# Tuning a nanobody against YgiN, mutation by mutation

An arginine on a helix of the quinol monooxygenase YgiN lay against the end of a nanobody's CDR3 loop, hydrogen-bonded to its backbone. Beside it were a hydrophobic patch and strands bearing both greasy and acidic side chains. This target comes from Actinomycetota, and the sequence may represent just one domain.

Target sequence: MHVMIRSKVGAEHVERSLELLREVYAELDRVRPERLRYASYQLDDKVTFVAFAEMDGPEVLRPLEAFQRYRAALDEFCEDPPELTMLDEVGSYGFR

Starting nanobody: DVQLVESGGGLVQPGGSLRLSCAASESISGSGLMAWYRQGPGEQRELVAVISGTGSPSYADSVKGRFTISRDNAKNMVYLLMSNLRPEDTAVYYCNRLFGGPWGQGTQVTVSS

The two are predicted to dock like this:
């Protein structure tokens, strides 16, 4: 499955969100899930974050402790709930 | 973590319909992404449908056009309306946050002639 997740955090939460995301990517480097591709981007407004994920299912993320802390923190940081869009891949280049 | 209780399962003939309910112990208005999963005999748990906090749904290809996910944040409920059921839809159905939270007991759906 391919998904795009968009989150908008309060400006006072931006630095903590970046810290939590850094911990997520440190965990991914240690665990190295085989069937996950995951990328996170901060938009130029600094408060909006977009992530793209390719995975067989959401179960690859559930055991990841840093991911769970980040996900739980977004409940407090976002005024509106995060939005998820299911994607059909048209193509990709340079992603490994 | 929010406790979730699934209900509404049962035995149904092929082509039949069922409506599953998921009751949350706490408010889900801040949870964002809620989902229905299923686990067939000897299979891994798989995603069936997702609904955003604003009510935007997404579906797995295998159920698209047959299942409808909805939510009622005021009542802390998530629903799955299943239509045109097939034997391969036989599974235990679970409600949860999309990427986390503890699993409930689920509700058994059996589609059999």
């Amino acid at each position: 499955m391919h998904v795009m997740i968009r989150s908008k955090v309060g400006a006072e939460h931006v630095e903590r969100s970046l810290e939590l995301l850094r911990e997520v990517y440190a965990e991914l480097d240690r665990v190295r899930p085989e069937r996950l591709r995951y990328a996170s981007y901060q938009l130029d407004d600094k408060v909006t974050f977009v992530a793209f994920a390719e995975m067989d299912g959401p179960e690859v993320l559930r055991p990841l402790e840093a991911f769970q802390r980040y996900r739980a923190a977004l409940d407090e940081f976002c005024e509106d709930p995060p939005e998820l869009t299911m994607l059909d891949e048209v193509g990709s280049y340079g992603f490994r | 973590d929010v406790q979730l209780v699934e209900s509404g399962g049962g035995l149904v003939q092929p082509g039949g319909s069922l409506r599953l309910s998921c009751a949350a112990s706490e408010s889900i208005s801040g949870s964002g992404l809620m989902a229905w999963y299923r686990q067939g005999p000897g299979e891994q748990r798989e995603l069936v449908a997702v609904i955003s906090g604003t009510g935007s749904p997404s579906y797995a290809d295998s159920v698209k056009g047959r299942f409808t996910i909805s939510r009622d944040n005021a009542k802390n409920m998530v629903y799955l309306l299943m239509s045109n059921l097939r034997p391969e839809d036989t599974a235990v159905y679970y409600c949860n946050r999309l990427f986390g939270g503890p699993w409930g007991q689920g509700t058994q759906v059996t589609v059999s002639s």

All structures and binding effects here came from computer prediction, not measurement. Residues are numbered sequentially along each chain, not by an antibody scheme. Each step was built on and compared with the incumbent, the best design up to that point.

## 1. Histidine in place of Phe99

In CDR3, Phe99 packed against the target's Met55, Pro58, Leu61 and Phe67, with a backbone hydrogen bond to Gln68. When histidine was introduced, predicted binding declined sharply, and the mutation was dropped. No reliable pose emerged. A smaller, more polar ring probably replaced those hydrophobic contacts poorly in this design.

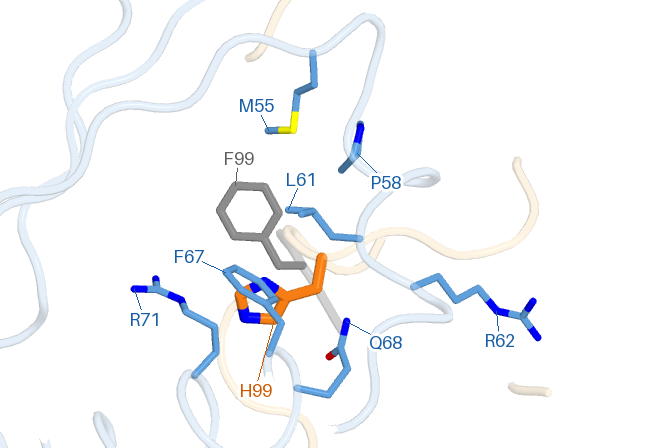
Histidine in place of Phe99, with the old side chain gray, the new one orange, and target residues, including Pro58, Leu61 and Phe67, blue. The close-ups each come from a single predicted structure, whose polar contacts are dashed; the text goes by what most predictions agree on, which may be fewer bonds.

## 2. Arginine in place of Gly30

Gly30, in CDR1, had no lasting contact with the target. The change to arginine left the modelled hold neither tighter nor looser, so glycine stayed. Arg30 hydrogen-bonded to the backbone of the target's Asp75, but an exposed bond may barely repay the cost of displacing water.

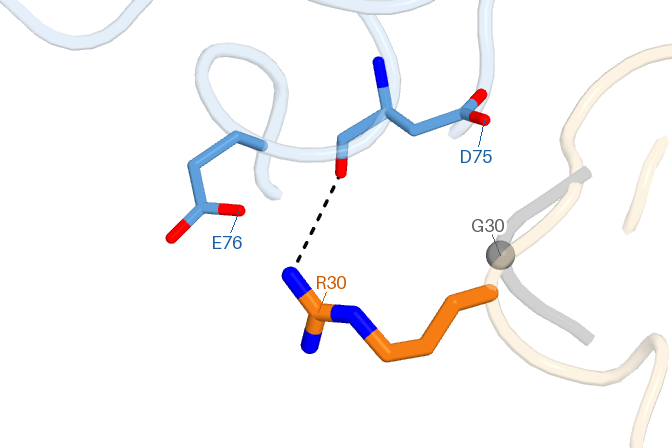
Arginine in place of Gly30, near the target's Asp75 and Glu76.

## 3. Serine in place of Leu98

Leu98, in CDR3, rested on the target's strand residue Leu84. With serine, the binder was predicted to rank alongside the incumbent, which was retained. Ser98 only grazed Arg71 and Leu84, while the binder's Arg97 was no longer close to the like-charged Arg71. Lost packing and eased repulsion may have cancelled out.

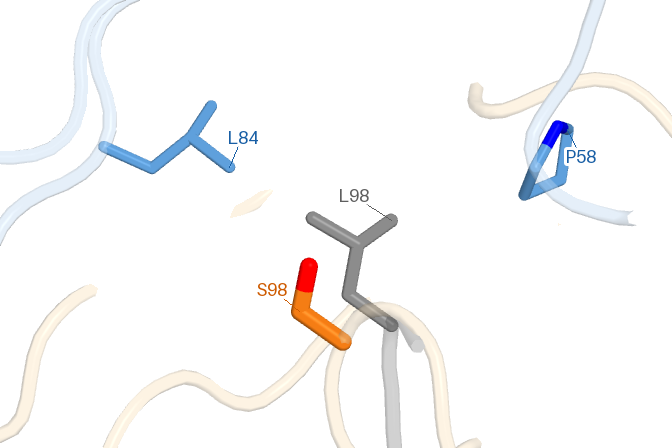
Serine in place of Leu98, with the target's Pro58 and Leu84.

## 4. Tyrosine in place of Leu98

The same leucine, lying against the target's Leu84, next became tyrosine. Computed binding declined, and the mutation was discarded. The complex had no dependable pose. Since serine was tolerated, the likely trouble was too little room for a large, rigid ring.

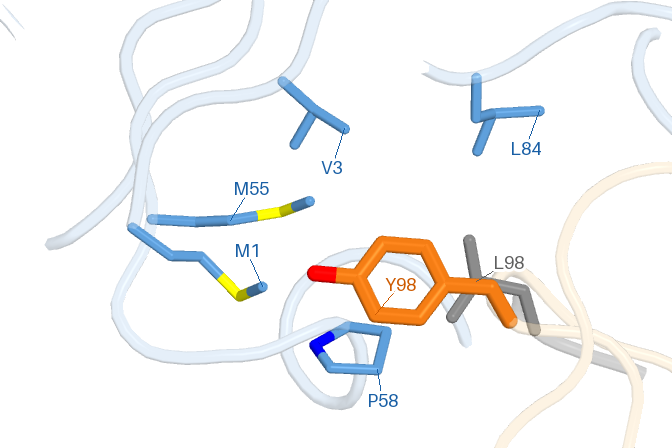
Tyrosine in place of Leu98, with the target's Met1, Val3, Met55, Pro58 and Leu84.

## 5. Tyrosine in place of Leu33

Leu33, in CDR1, also leaned on the target's Leu84. The predicted effect of tyrosine was a looser hold, so leucine remained. The binder could not be placed with confidence, perhaps because the ring crowded a strand that a compact aliphatic side chain fitted.

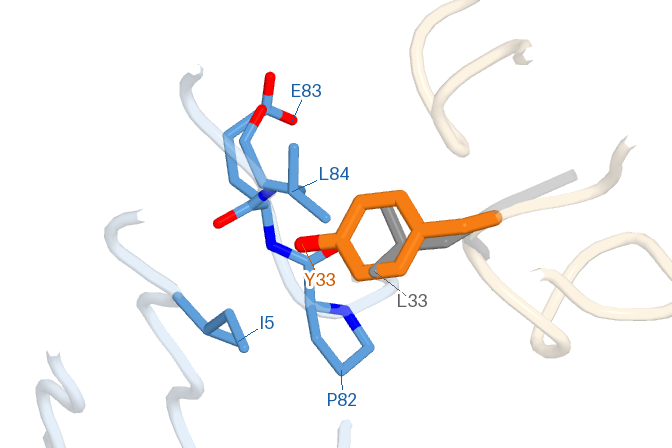
Tyrosine in place of Leu33, beside the target's Ile5, Pro82, Glu83 and Leu84.

## 6. Glutamate in place of Gly101

The backbone of Gly101, in CDR3, hydrogen-bonded to the target's helical Arg62. With glutamate, the binder likely ranked level with the incumbent, and the mutation was not kept. Glu101 lay against Arg62 without forming a salt bridge, and the backbone bond disappeared, apparently an even trade.

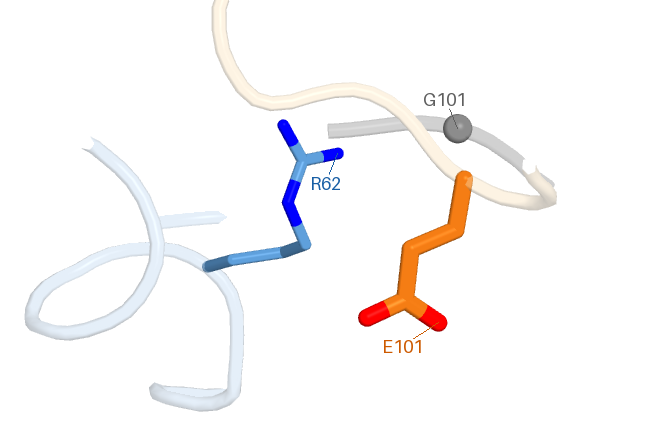
Glutamate in place of Gly101, next to the target's Arg62.

## 7. Leucine in place of Gly32, isoleucine in place of Asn96

Gly32 in CDR1 had no regular partner, and Asn96 in CDR3 just brushed the target's Arg62. When both mutations were introduced, predicted binding fell steeply, and neither was kept. No trustworthy pose remained. Either the added bulk or the loss of a polar side chain could have distorted the loops.

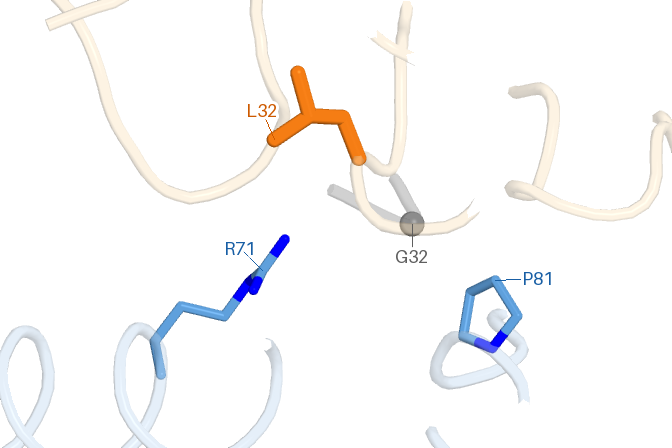
Leucine in place of Gly32, with the target's Arg71 and Pro81.

## 8. Alanine in place of Ser29, threonine in place of Ser31

In CDR1, Ser29 made no consistent contact, and Ser31 lightly touched the target's Asp75. This pair left the computed hold about the same, and the incumbent stood. Ala29 stayed clear of the target and Thr31 skimmed Pro81, so there was probably little to gain or lose.

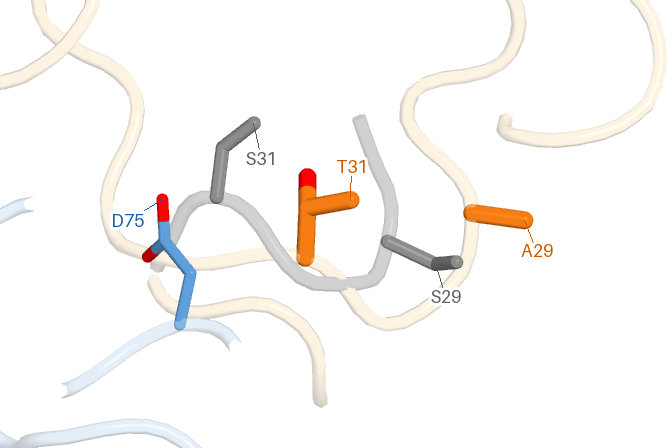
Alanine in place of Ser29 and threonine in place of Ser31, near the target's Asp75.

## 9. Alanine in place of both Gly32 and Leu98

Gly32 still lacked a steady contact, and Leu98 still packed on the target's Leu84. With both alanines, the binder was predicted to rank above the incumbent, and it took over. Ala32 grazed Asp75, Ala98 grazed Arg71 and Leu84, and the binder's Ser29 settled against Asp75. Alanine may have steadied CDR1 or given CDR3 room, but neither mutation was tested alone.

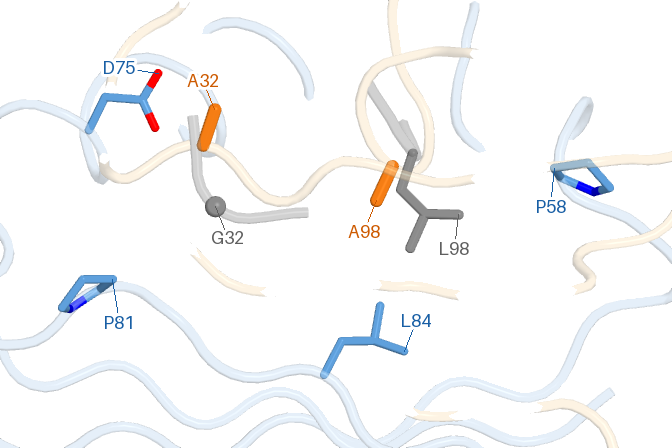
Alanine in place of Gly32 and of Leu98, with the target's Pro58, Asp75, Pro81 and Leu84.

## 10. Asparagine in place of Thr54

Thr54, in CDR2, packed on the target's Pro81 and hydrogen-bonded to Glu83. When asparagine was introduced, modelled binding improved, giving a new incumbent. Yet Asn54 touched both residues only faintly, and the binder's Ser52 lost its own bond to Glu83. The contacts did not explain the gain.

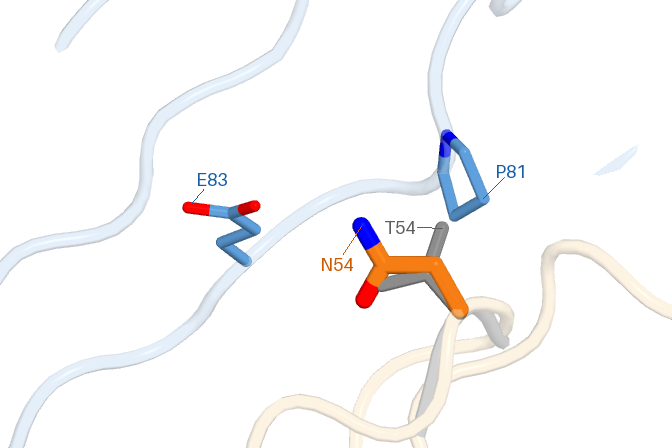
Asparagine in place of Thr54, by the target's Pro81 and Glu83.

## 11. Histidine in place of Phe99

Phe99 now touched the target's Met1 and Leu84 as well as its original partners. The change to histidine made the predicted hold far looser, and it was rejected. Again there was no credible pose, suggesting that this design still relied on the phenyl ring as an anchor.

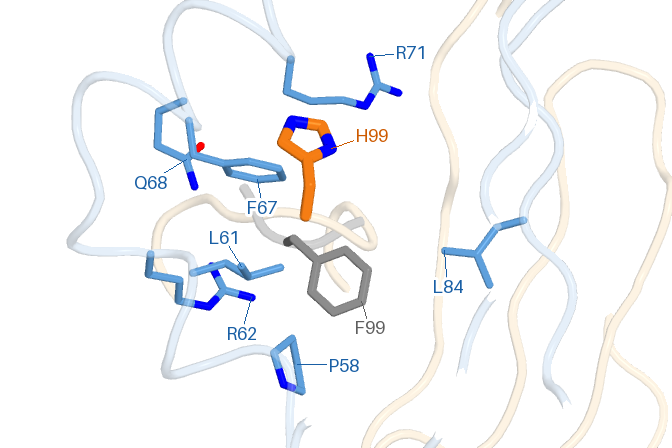
Histidine in place of Phe99, among target residues including Pro58, Leu61, Phe67 and Leu84.

## 12. Isoleucine in place of Leu33

Leu33 by now lay along the target's Pro82, Glu83 and Leu84. With isoleucine, the binder's expected rank matched the incumbent's, so leucine was retained. Ile33 kept the same partners. CDR2 gained hydrogen bonds to Glu83 and the Leu84 backbone, plus packing on Met86, while Gly101 lost its bond to Arg62. Similar size and greasiness probably made the isomers interchangeable.

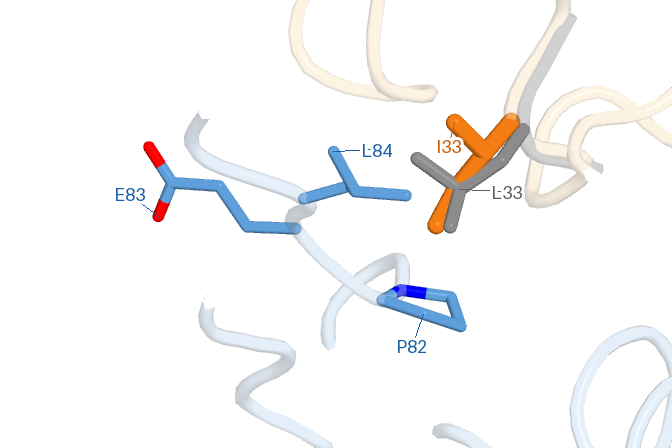
Isoleucine in place of Leu33, against the target's Pro82, Glu83 and Leu84.

## 13. Arginine in place of Gly30, valine in place of Ser56

Neither Gly30 nor CDR2's Ser56 held a steady contact. When the pair was introduced, predicted binding improved, and both were carried forward. Val56 packed on the target's Glu83, and Arg30 brushed Pro81. Meanwhile the binder's Ser31 left Pro81, and its Arg97 lost a salt bridge to Asp75. Valine can cover the nonpolar stem of a glutamate, which may have helped. Arginine alone had been neutral in step 2, but in a different design, so the credit could not be assigned.

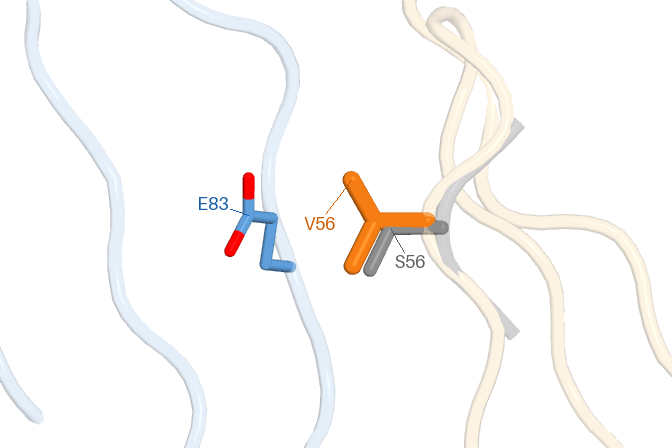
Valine in place of Ser56, beside the target's Glu83.

## 14. Histidine in place of Phe99

Phe99 still sat among the target's Met1, Met55, Pro58, Leu61, Phe67 and Leu84. The computed effect of histidine was a tighter hold, and this variant became the incumbent. His99 kept Phe67 and the backbone bond to Gln68, and it both packed on and hydrogen-bonded to Arg71.

In CDR1, Ser29 traded packing for a hydrogen bond to Asp75, Arg30 bonded to the Cys78 backbone, and the Ser31 backbone bonded to Arg71. The binder's Arg97 was no longer near Arg71, though Gly100 lost its bond to Arg62. Only Arg30 and Val56 distinguished this variant from that of step 11, so they plausibly supported an arrangement in which a polar ring was useful.

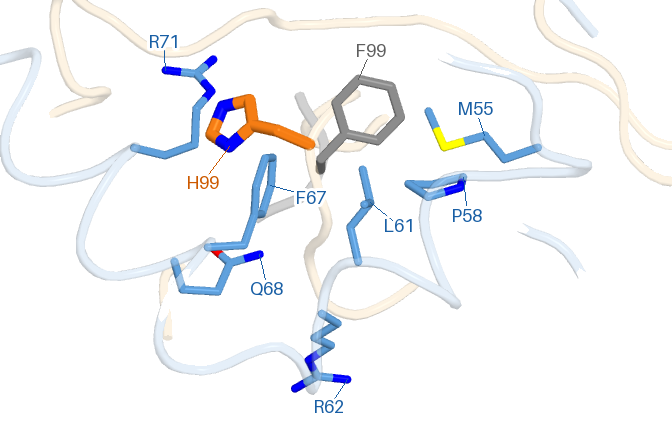
Histidine in place of Phe99, with target residues including Phe67, Gln68 and Arg71.

## 15. Arginine in place of Leu33, asparagine in place of Val56

Leu33 covered the target's Pro82, Glu83 and Leu84, and Val56 rested on Glu83. With both mutations, the binder was predicted to rank far below the incumbent, which stayed. No convincing pose was found. Replacing hydrophobic side chains with polar ones probably undid the packing on this strand, though either mutation could have been responsible.

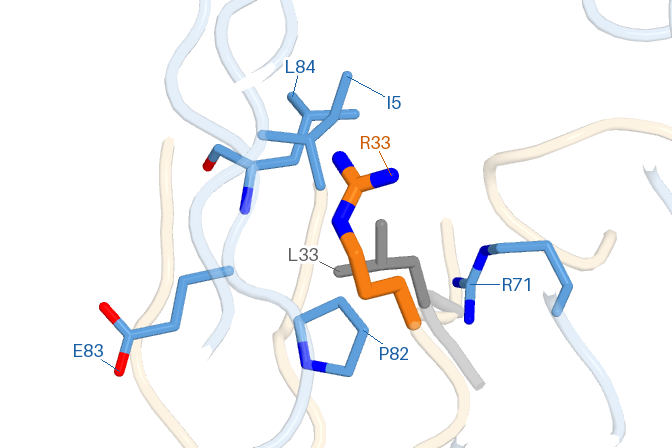
Arginine in place of Leu33, laid onto the earlier design's pose, with the target's Ile5, Arg71, Pro82, Glu83 and Leu84.

## 16. Asparagine in place of Ser29, glutamine in place of Pro102

Ser29 hydrogen-bonded to the target's Asp75, and Pro102 in CDR3 packed on Arg62. When these mutations were introduced, modelled binding dropped heavily, and both were discarded. Asn29 touched Asp75 without the bond, and Gln102 hardly reached Arg62. A new bond from the binder's Arg30 to the Glu79 backbone evidently did not compensate. Losing proline's rigidity may also have mattered, but the two effects were not separated.

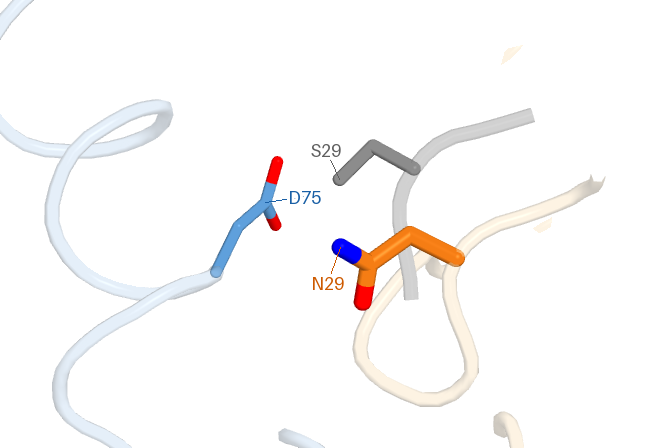
Asparagine in place of Ser29, next to the target's Asp75.

## What the predictions favored

The best design came from step 14 and carried Arg30, Ala32, Asn54, Val56, Ala98 and His99. It was predicted to bind far better than the starting nanobody, with a confidently modelled interface.

Final nanobody: DVQLVESGGGLVQPGGSLRLSCAASESISRSALMAWYRQGPGEQRELVAVISGNGVPSYADSVKGRFTISRDNAKNMVYLLMSNLRPEDTAVYYCNRAHGGPWGQGTQVTVSS

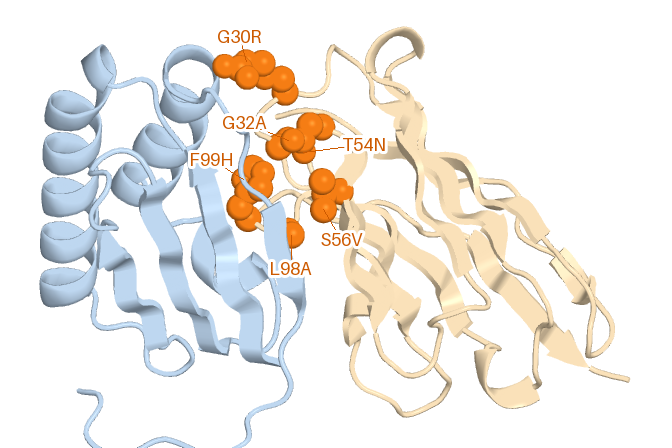
The final complex, with the target pale blue, the binder pale orange, and side chains that differ from the start as orange spheres.

Along the target's Pro82 to Leu84, the predictions favored compact hydrophobic side chains: leucine or isoleucine at binder position 33, with Val50 and Val56 alongside. On the helical side they favored hydrogen bonding, from the binder's Ser29, Arg30 and Ser31 around Arg71, Asp75 and Cys78, and from its Arg97 to Gln68. The binder's Pro102 packed on Arg62, while framework residues Tyr37 and Trp103 covered Pro58, and Asp1 and Arg45 formed salt bridges with Arg62 and Glu59, respectively.

Binder position 99 needed a ring against the target's Phe67: phenylalanine in the earlier designs, and histidine only once Arg30 and Val56 were present. Positions 32 and 98 did best as a pair of alanines. The predictions argued against tyrosine at 33 or 98, leucine at 32 with isoleucine at 96, polar replacements at 33 and 56 together, and giving up Ser29 and Pro102 together.